# Editing a nanobody against a DUF1877 domain protein

A tryptophan set in a helix stood out at this site, where the other residues came from strands and loops. The target was a DUF1877 domain-containing protein from Intrasporangiaceae, and the binder was a 119-residue nanobody. Every structure and outcome here reflects a computer model's view of the interface, and none was measured in a lab.

Target sequence: MGMTVVARELDSEQLASLLADPSIANDLILDEDEDEDEDEDGSDGWLDLDKAWHGVHFLLTGAAWGTDNPLGGAVLGGREVGEDDGYGPPRLLEPDLVREVAEALGVVTDAELRARFDPEEMQRLDIYPQIWEESDILDEYLLPNVQQLRAFYVRAAAHDAAVLIVVQ

Starting nanobody: QVQLQESGGGLVQAGGSLRLSCAASGILISFANVAWYRQTPGKQRERIAIITDGERIKYVDSVKGRFTISRDDAKNTMYLQMNSLIPEDTAVYYCNLLRITLSGPTDFWGRGTQVTVSS

Structure prediction before any mutation:
């Protein structure tokens, strides 16, 4: 029991279908990966931030909430679409916004992220799930998830894709 | 439309017990933190018990050992068992759901139920 964030690229056909019928949003997140021959860590067009999503947002923005710049849009951005299955409806970033987010992520350095990591502040701001004082959490959990997020958005932008984000 | 409805309040003698219930509709309590608050006239509401993410339970010192918060997800209902009541426990008791989404936290509140502990 807990809140995990997953995201998926949508190609132009999937985006058109979603815009025509937002009720399919959760079906589009469901992924039966039949490409069993790949040895990659993640599926192309798929991202799983686990429970790191709120910590990643804080590292990128310095704030608990807010989407007033492209970095804030990476995790908490987009507009609501579809049905609310408990943790809120899925969120859609259209291709122009995906490109803006990817560009912003491309210029963020590990040094900047390390400088922003502040476990006492993160606990004070109630950054979910309040694990930020655990040893090695920055290097073994947060930074790898930022790298996966960056790689995901760079690929999505290169594909001119939209991104659909959902909390599970 | 989210609605929370408390029941089980009333008048009880010191040393007695009461069990409060809070039935939720329009939201599944399994997707939220659940809590009980109380308020005496002229004071701010205080949270006295909470079940948070990961099923961790916390109490304020004044009720620890005497009150027990619980939840029944199948009935979409939360409870507060209150034992060894003292006159200082007299207050209006509110159930609360805290729902977190990517848009931020949102509190939902019940209407409250009066508990009066006579000496």
């Amino acid at each position: 029991m807990g809140m995990t964030v997953v995201a998926r690229e949508l190609d132009s056909e999937q985006l058109a279908s979603l815009l025509a019928d937002p009720s399919i949003a959760n079906d589009l997140i469901l992924d039966e990966d039949e490409d069993e021959d790949e040895d990659e860590d993640g599926s192309d067009g798929w991202l799983d931030l686990d429970k790191a999503w709120h910590g990643v947002h804080f590292l990128l923005t310095g704030a608990a909430w807010g989407t007033d710049n492209p970095l804030g849009g990476a995790v908490l951005g987009g507009r609501e679409v579809g049905e609310d299955d408990g943790y809120g409806p899925p969120r859609l970033l259209e291709p122009d916004l995906v490109r803006e987010v990817a560009e912003a992520l491309g210029v963020v350095t590990d040094a900047e992220l390390r400088a922003r990591f502040d476990p006492e502040e993160m606990q004070r701001l109630d950054i979910y799930p309040q694990i930020w004082e655990e040893s090695d959490i920055l290097d073994e959990y947060l930074l790898p998830n930022v790298q996966q997020l960056r790689a995901f958005y760079v690929r999505a932008a290169a594909h001119d894709a939209a991104v659909l984000i959902v909390v599970q | 439309q989210v609605q929370l409805q408390e029941s089980g309040g009333g008048l009880v003698q010191a040393g007695g017990s009461l069990r409060l219930s809070c039935a939720a509709s329009g939201i599944l309590i399994s997707f939220a933190n659940v809590a009980w608050y109380r308020q005496t006239p002229g004071k701010q509401r205080e949270r006295i018990a909470i079940i948070t993410d990961g099923e961790r339970i916390k109490y304020v010192d004044s009720v620890k050992g005497r009150f027990t918060i619980s939840r029944d997800d199948a009935k979409n209902t939360m409870y507060l068992q209150m034992n060894s009541l003292i006159p200082e426990d007299t207050a209006v008791y509110y159930c609360n759901l805290l729902r977190i989404t990517l848009s931020g936290p949102t509190d939902f509140w019940g209407r409250g139920t009066q508990v009066t502990v006579s000496s």

Numbering runs sequentially along each chain, without an antibody scheme. In the starting model, the binder's CDR3 reached that tryptophan, target W53, and the target's D84–G88 loop, while CDR2 lay beside target Y128. A script chose each round's edits and applied them to the template, the best design up to that point.

## Round 1: A32V and T101R

Binder A32, in CDR1, made no lasting contact, while T101, in CDR3, rested on target Y87 and G88. We expected this variant to bind more weakly than the template, so it was set aside.

V32 stayed clear of the target. R101 kept the threonine's contacts and added a salt bridge to target D84 and a hydrogen bond to the G86 backbone. However, binder R99 gave up those same interactions, and S103 lost its hydrogen bond to target E80. The new arginine seemed merely to have taken over its neighbour's job.

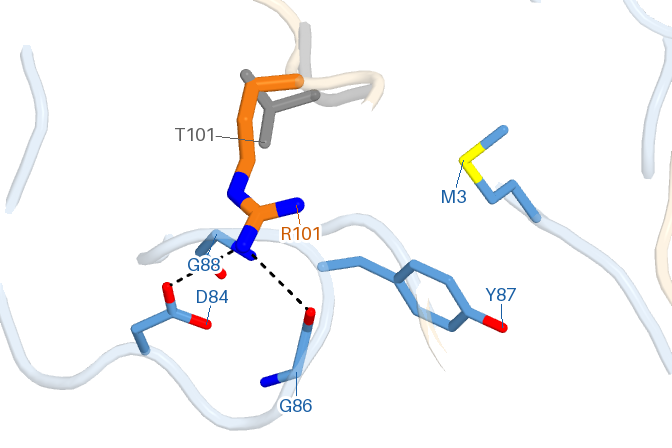
T101R beside target D84, G86, Y87 and G88, with the old side chain gray, the new one orange and target residues blue. Only one of the repeated predictions is pictured each time, with dashes for its possible hydrogen bonds; the text counts only contacts that most of the models share.

## Round 2: F31L, E55D and G104T

In the binder, F31 of CDR1 lay against target G86 and Y87, E55 of CDR2 met target M1, and G104 of CDR3 grazed target W65. With these edits, predicted binding got much worse.

The variant could not be placed reliably. Losing a flat ring against the target loop, or stiffening CDR3 with a branched residue, could each have been responsible.

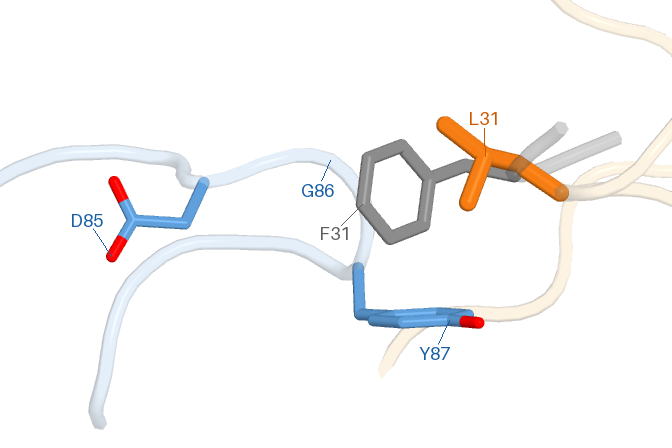
F31L with target D85, G86 and Y87.

## Round 3: N33E, K58I and T101R

Binder N33, in CDR1, and K58, in CDR2, had no regular partners, and T101 sat on target Y87 and G88. Next to the template, this variant was predicted to bind better, and it became the new template.

E33 settled against target Y128, I58 brushed Q130, and R101 again took D84 from binder R99, while S103 lost target E80. New salt bridges joined binder D53 to target K51 and framework R47 to target D126. Since T101R had also appeared in the weaker variant of round 1, the gain more plausibly came from this broader hold around Y128.

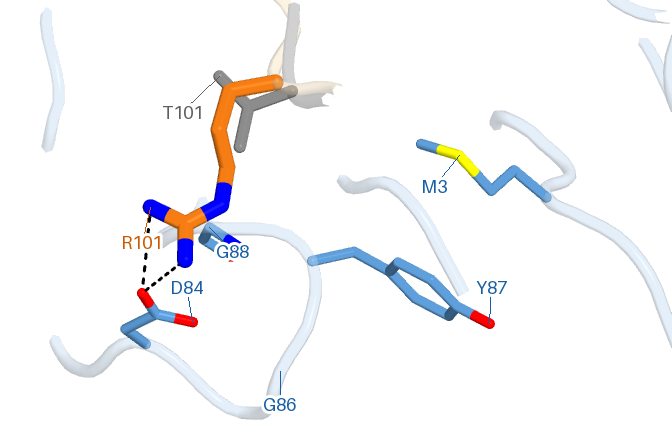
T101R with target M3, D84, G86, Y87 and G88.

## Round 4: E33W and D53G

Binder E33 leaned on target Y128, while binder D53, in CDR2, paired with K51 and touched P129. What these edits produced was much weaker predicted binding.

W33 still met Y128, but G53 lost the salt bridge and only skimmed target M1, G2 and Y128. Binder T52 gained a hydrogen bond to Q130, while I100 lost target W53. The bulky indole may have shifted the nanobody, although the missing charge pair was also a suspect.

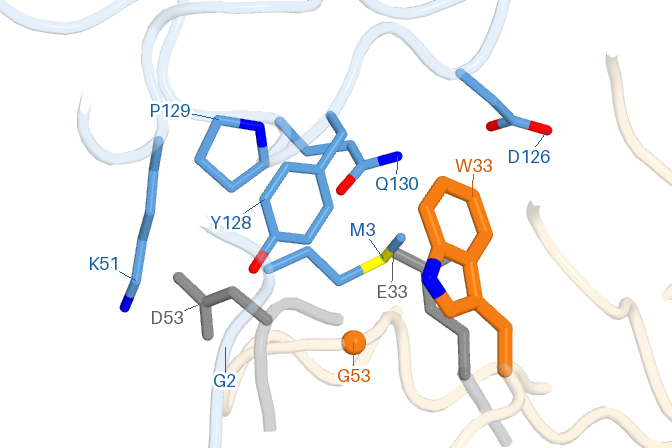
E33W and D53G near target K51, Y128, P129 and Q130.

## Round 5: E33D, D53G and R101T

Here the edits replaced binder E33 at target Y128, D53 at K51 and P129, and R101 at D84, Y87 and G88. Modelled with all of them, the nanobody was about as good a partner as before, and the template stayed.

D33 only brushed Y128, and G53 hydrogen-bonded to K51 through its backbone. With threonine back at 101, binder R99 recovered target D84 and G86, and S103 recovered E80. Either arginine could apparently serve D84. Glycine at 53 was tolerable here, which pointed towards E33W as the trouble in round 4.

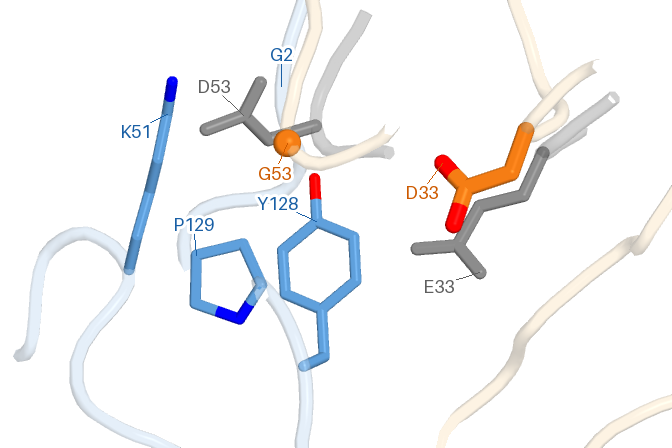
E33D and D53G with target G2, K51, Y128 and P129.

## Round 6: D53V, L102R and G104A

Binder D53 held target K51, and G104 grazed W65. L102, in CDR3, nestled among target W53, L76, R91 and V167. For this variant, we expected far weaker binding than the template's.

No trustworthy complex emerged. L102R was the likeliest cause, since it would put a positive charge into a largely greasy pocket beside target R91, but the other edits could have contributed.

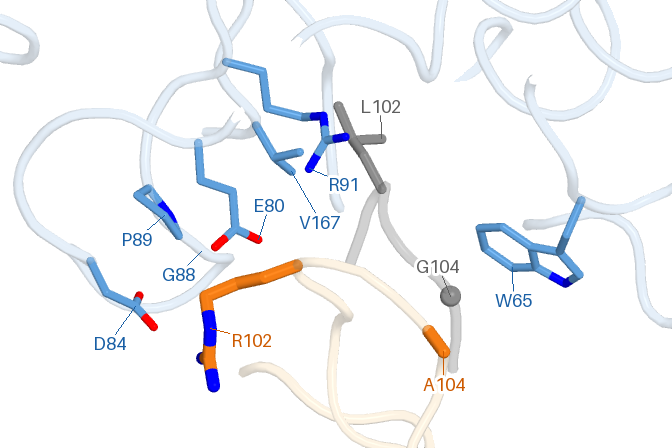
L102R and G104A laid onto the earlier design's pose, near target W65, E80, R91 and V167.

## Round 7: I50P, D53Y and R56G

All these edits fell in CDR2. Binder I50 brushed target Q130, and D53 paired with K51. R56 hydrogen-bonded to the Q130 backbone, lay against I131 and formed a salt bridge with E134. The predicted binding got worse.

Neither P50 nor G56 kept hold of the target. Y53 made a backbone hydrogen bond to Q130, binder T52 also met Q130, and the S30 backbone reached target Y87. The nanobody seemed to have resettled without making up for the lost polar contacts.

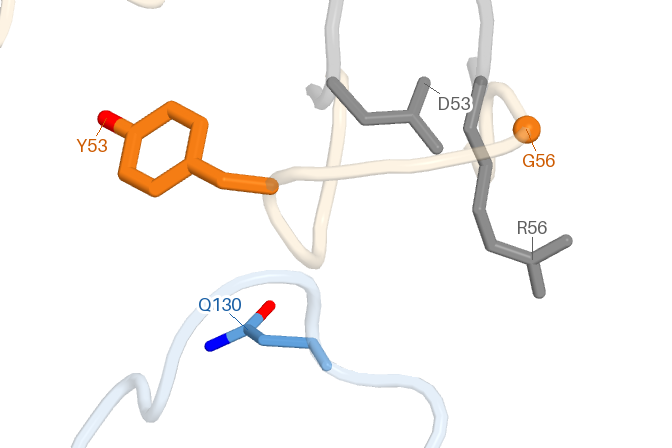
D53Y and R56G near target Q130, with the old binder laid onto the new pose.

## Round 8: R101I and P105F

In CDR3, R101 engaged target D84, Y87 and G88, and P105 rested on target W65. Compared with the template, this variant was computed to bind much worse.

Its position on the target was too uncertain to interpret. Threonine had served at 101, so losing arginine alone seemed an inadequate explanation. Replacing the rigid proline with a large aromatic may have reshaped the loop.

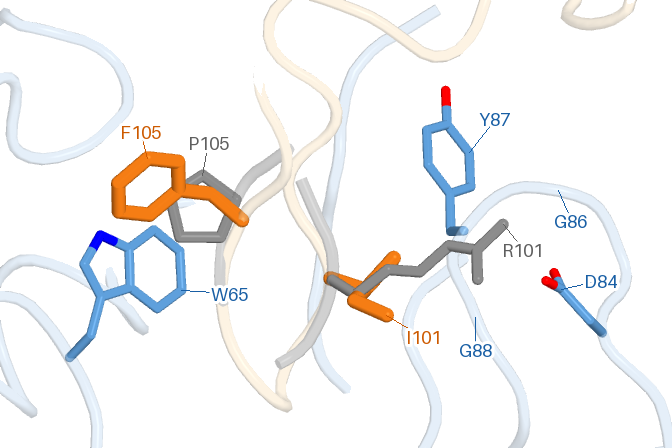
R101I and P105F with target W65, D84, G86, Y87 and G88.

## Round 9: F31W, R56T and R101N

Binder F31 covered target G86 and Y87, R56 reached Q130, I131 and E134, and R101 paired with D84. Together the edits produced far weaker predicted binding.

There was no dependable model to inspect. Tryptophan may have been too large at 31, but both arginines' salt bridges were removed too, so the blame could not be assigned.

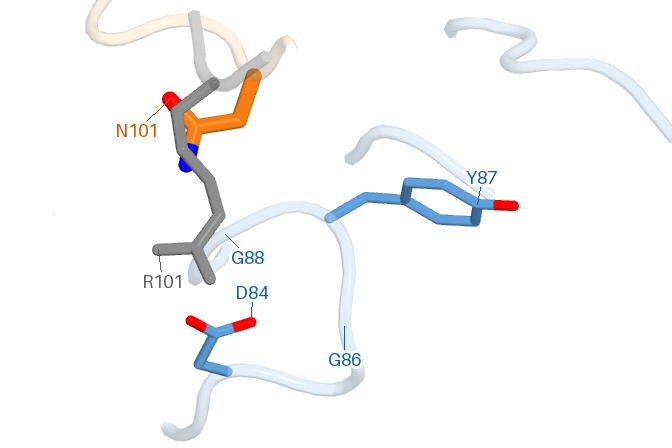
R101N beside target D84, G86, Y87 and G88.

## Round 10: D53E, R56Y and I58L

Within CDR2, D53 met target K51 and P129, R56 met Q130, I131 and E134, and I58 grazed Q130. With these edits built in, the nanobody was predicted to be a looser partner.

E53 kept the charge but left K51 for target M3 and Y87, suggesting that side-chain length mattered. Y56 retained only I131, and L58 grazed Q130 as before. The lost polar interactions probably accounted for the decline.

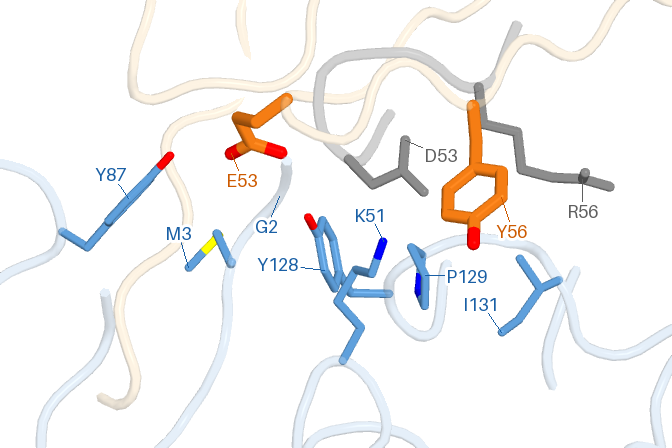
D53E and R56Y among target M3, K51, Y87, P129 and I131.

## Round 11: L28I, T52I and R56H

Binder L28, in CDR1, was not engaged. T52, in CDR2, only skimmed target Y128, P129 and Q130, while R56 held Q130, I131 and E134. We expected stronger binding from this variant, and it took over as the template.

I28 stayed out of contact, but I52 fitted snugly along Y128–Q130. H56 kept the Q130 backbone hydrogen bond and let go of I131 and E134. Binder D53 shifted towards target M1 and G2 and hydrogen-bonded to Y128, losing P129 but keeping its K51 salt bridge. A larger nonpolar side chain over the tyrosine and proline was a plausible source of the gain, and the E134 bridge appeared dispensable.

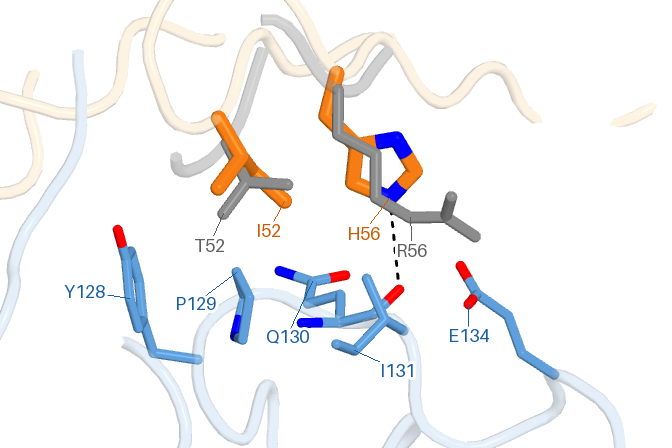
T52I and R56H along target Y128, P129, Q130, I131 and E134.

## Round 12: S30G, H56R and P105G

Binder S30, in CDR1, brushed target M1 and Y87, H56 bonded to the Q130 backbone, and P105 lay on W65. This time, modelled binding got much worse.

No convincing arrangement was found. Arginine had worked at 56 in earlier templates, so suspicion fell on the glycines, especially P105G, which would both loosen CDR3 and remove the ring facing W65.

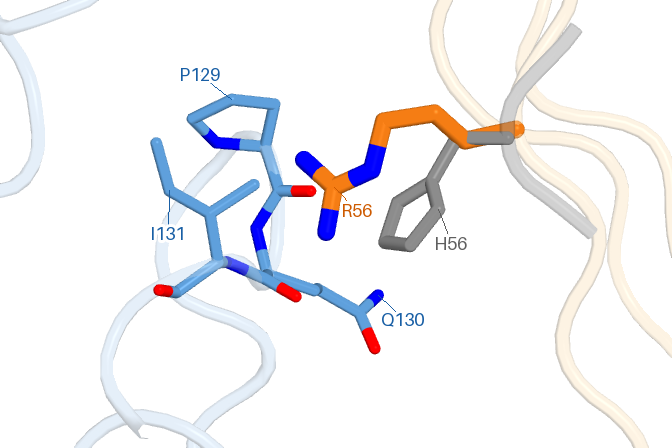
H56R laid onto the earlier design's pose, beside target P129, Q130 and I131.

## Round 13: F31V and I100V

Binder F31 spanned target G86 and Y87, and I100, in CDR3, touched target M3, W53 and W65. Next to the template, the variant was predicted to bind far worse.

V31 reached Y87 but not G86, V100 kept the same partners, and binder R47 gained a hydrogen bond to Q130. Both edits trimmed nonpolar bulk and perhaps loosened the fit, though the contacts hardly explained so large a drop.

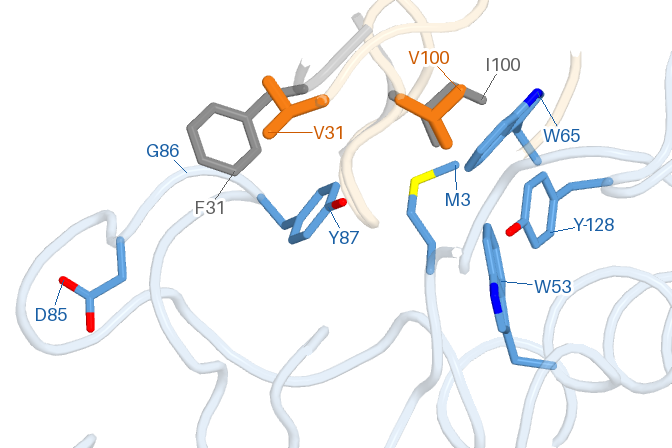
F31V and I100V with target M3, W53, W65, G86 and Y87.

## Round 14: I29F and A32V

Neither I29 nor A32, both in the binder's CDR1, made lasting contact with the target. What this pair produced was tighter predicted binding, and both edits were carried forward.

F29 and V32 also stayed off the target, so the contacts did not explain the gain. The larger side chains may have supported CDR1 from within and steadied F31. A32V had been in the weaker variant of round 1, so its own contribution remained unclear.

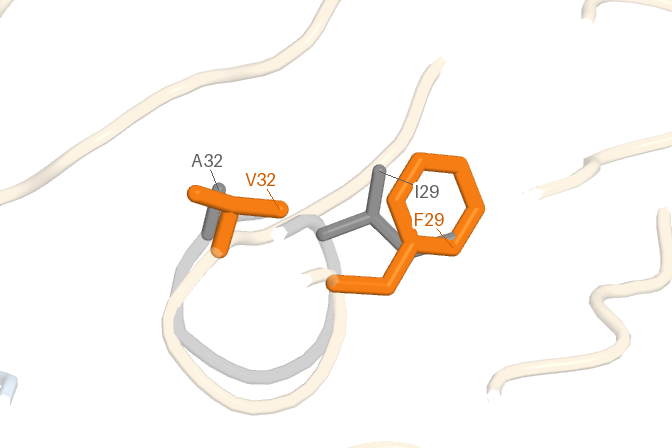
I29F and A32V, with no target residue close enough to be drawn.

## Round 15: I52V, I58N and R101Y

Binder I52 lay along target Y128–Q130, and I58 now sat against Q130. R101 paired with D84, bonded to the G86 backbone and covered Y87 and G88. These edits made the nanobody a looser partner in the model.

V52 lost Y128, and N58 only grazed Q130. Binder D53 lost target M1 and G2, and H56 lost its hydrogen bond. Y101 kept Y87 and G88 but offered D84 only a hydrogen bond, while binder R99 picked up G86. Both the thinner CDR2 contact and the missing charge pair probably counted.

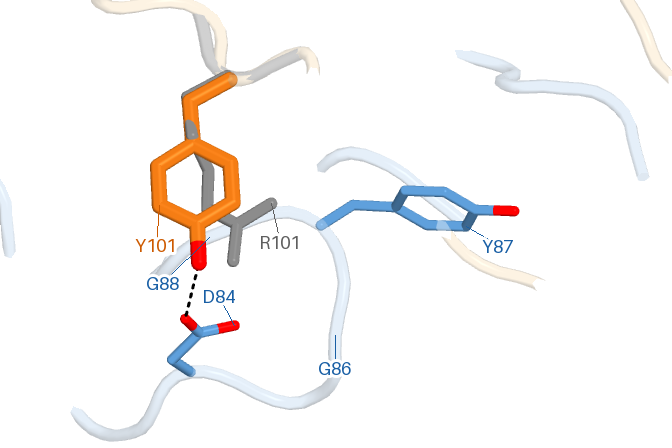
R101Y with target D84, G86, Y87 and G88.

## Round 16: I52S, H56Q and L102W

Binder I52 and H56 held the target's Y128–Q130 stretch, while L102 occupied the pocket of target W53, L76, R91 and V167. We expected this variant to bind far more weakly than the template.

It could not be positioned with any certainty. Serine would give up the nonpolar cover at 52, and tryptophan might overfill the pocket, so both sides of the interface may have suffered.

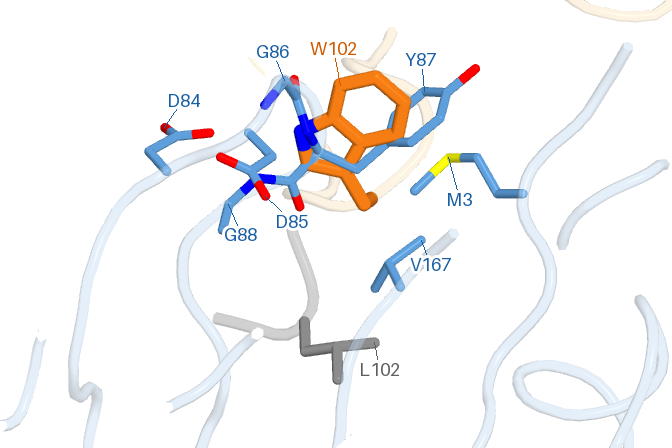
L102W laid onto the earlier design's pose, near target D84, Y87, G88 and V167.

## Round 17: F31M and L102H

Binder F31 rested on target G86 and Y87, and L102 sat among target W53, L76, R91 and V167. With this pair, predicted binding got worse.

M31 kept the phenylalanine's partners. H102 left target W53, L76 and V167 to lie against E80, G88 and R91, hydrogen-bonding to E80. Binder I100 also lost target W53, and R101 lost its bond to G86. A polar contact seemed a poor trade for filling the pocket.

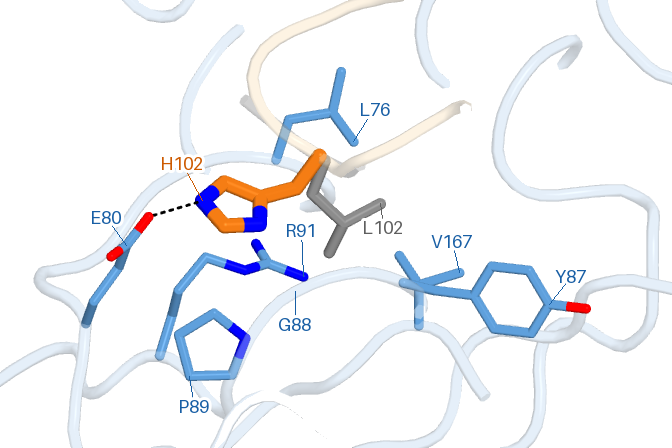
L102H among target L76, E80, G88, R91 and V167.

## The final design

The best design came from round 14 and carried L28I, I29F, A32V, N33E, T52I, R56H, K58I and T101R. It was predicted to bind far better than the starting nanobody, with a confidently modelled interface.

Final sequence: QVQLQESGGGLVQAGGSLRLSCAASGIIFSFVEVAWYRQTPGKQRERIAIIIDGEHIIYVDSVKGRFTISRDDAKNTMYLQMNSLIPEDTAVYYCNLLRIRLSGPTDFWGRGTQVTVSS

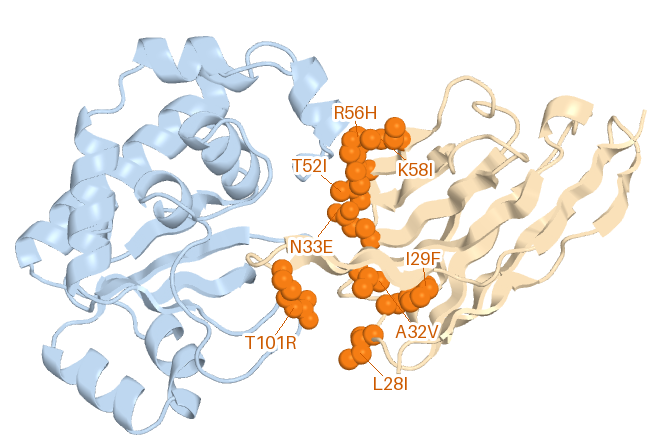
The whole final complex, with the target pale blue, the binder pale orange and side chains that differ from the start shown as orange spheres.

## What this target wants

Because edits always came in groups, these preferences are inferences. In CDR3, the predictions favored nonpolar side chains around the target's tryptophans: L102 in the pocket of W53, L76, R91 and V167, I100 against M3, W53 and W65, and P105 on W65. They also favored an arginine for target D84, supplied from binder position 99 or 101, and CDR1's F31 against target G86 and Y87.

Along the target's Y128–Q130 stretch, they favored isoleucines at binder positions 52 and 58, with histidine or arginine at 56 to bond to the Q130 backbone. Binder D53 and R47 suited target K51 and D126, although glycine at 53 was tolerated in one combination. F29 and V32 together seemed to help indirectly.

The predictions went against variants that put charged, polar or oversized residues at binder position 102, replaced F31, G104 or P105, shortened I52 or I100, or placed large aromatics at 33 or 53.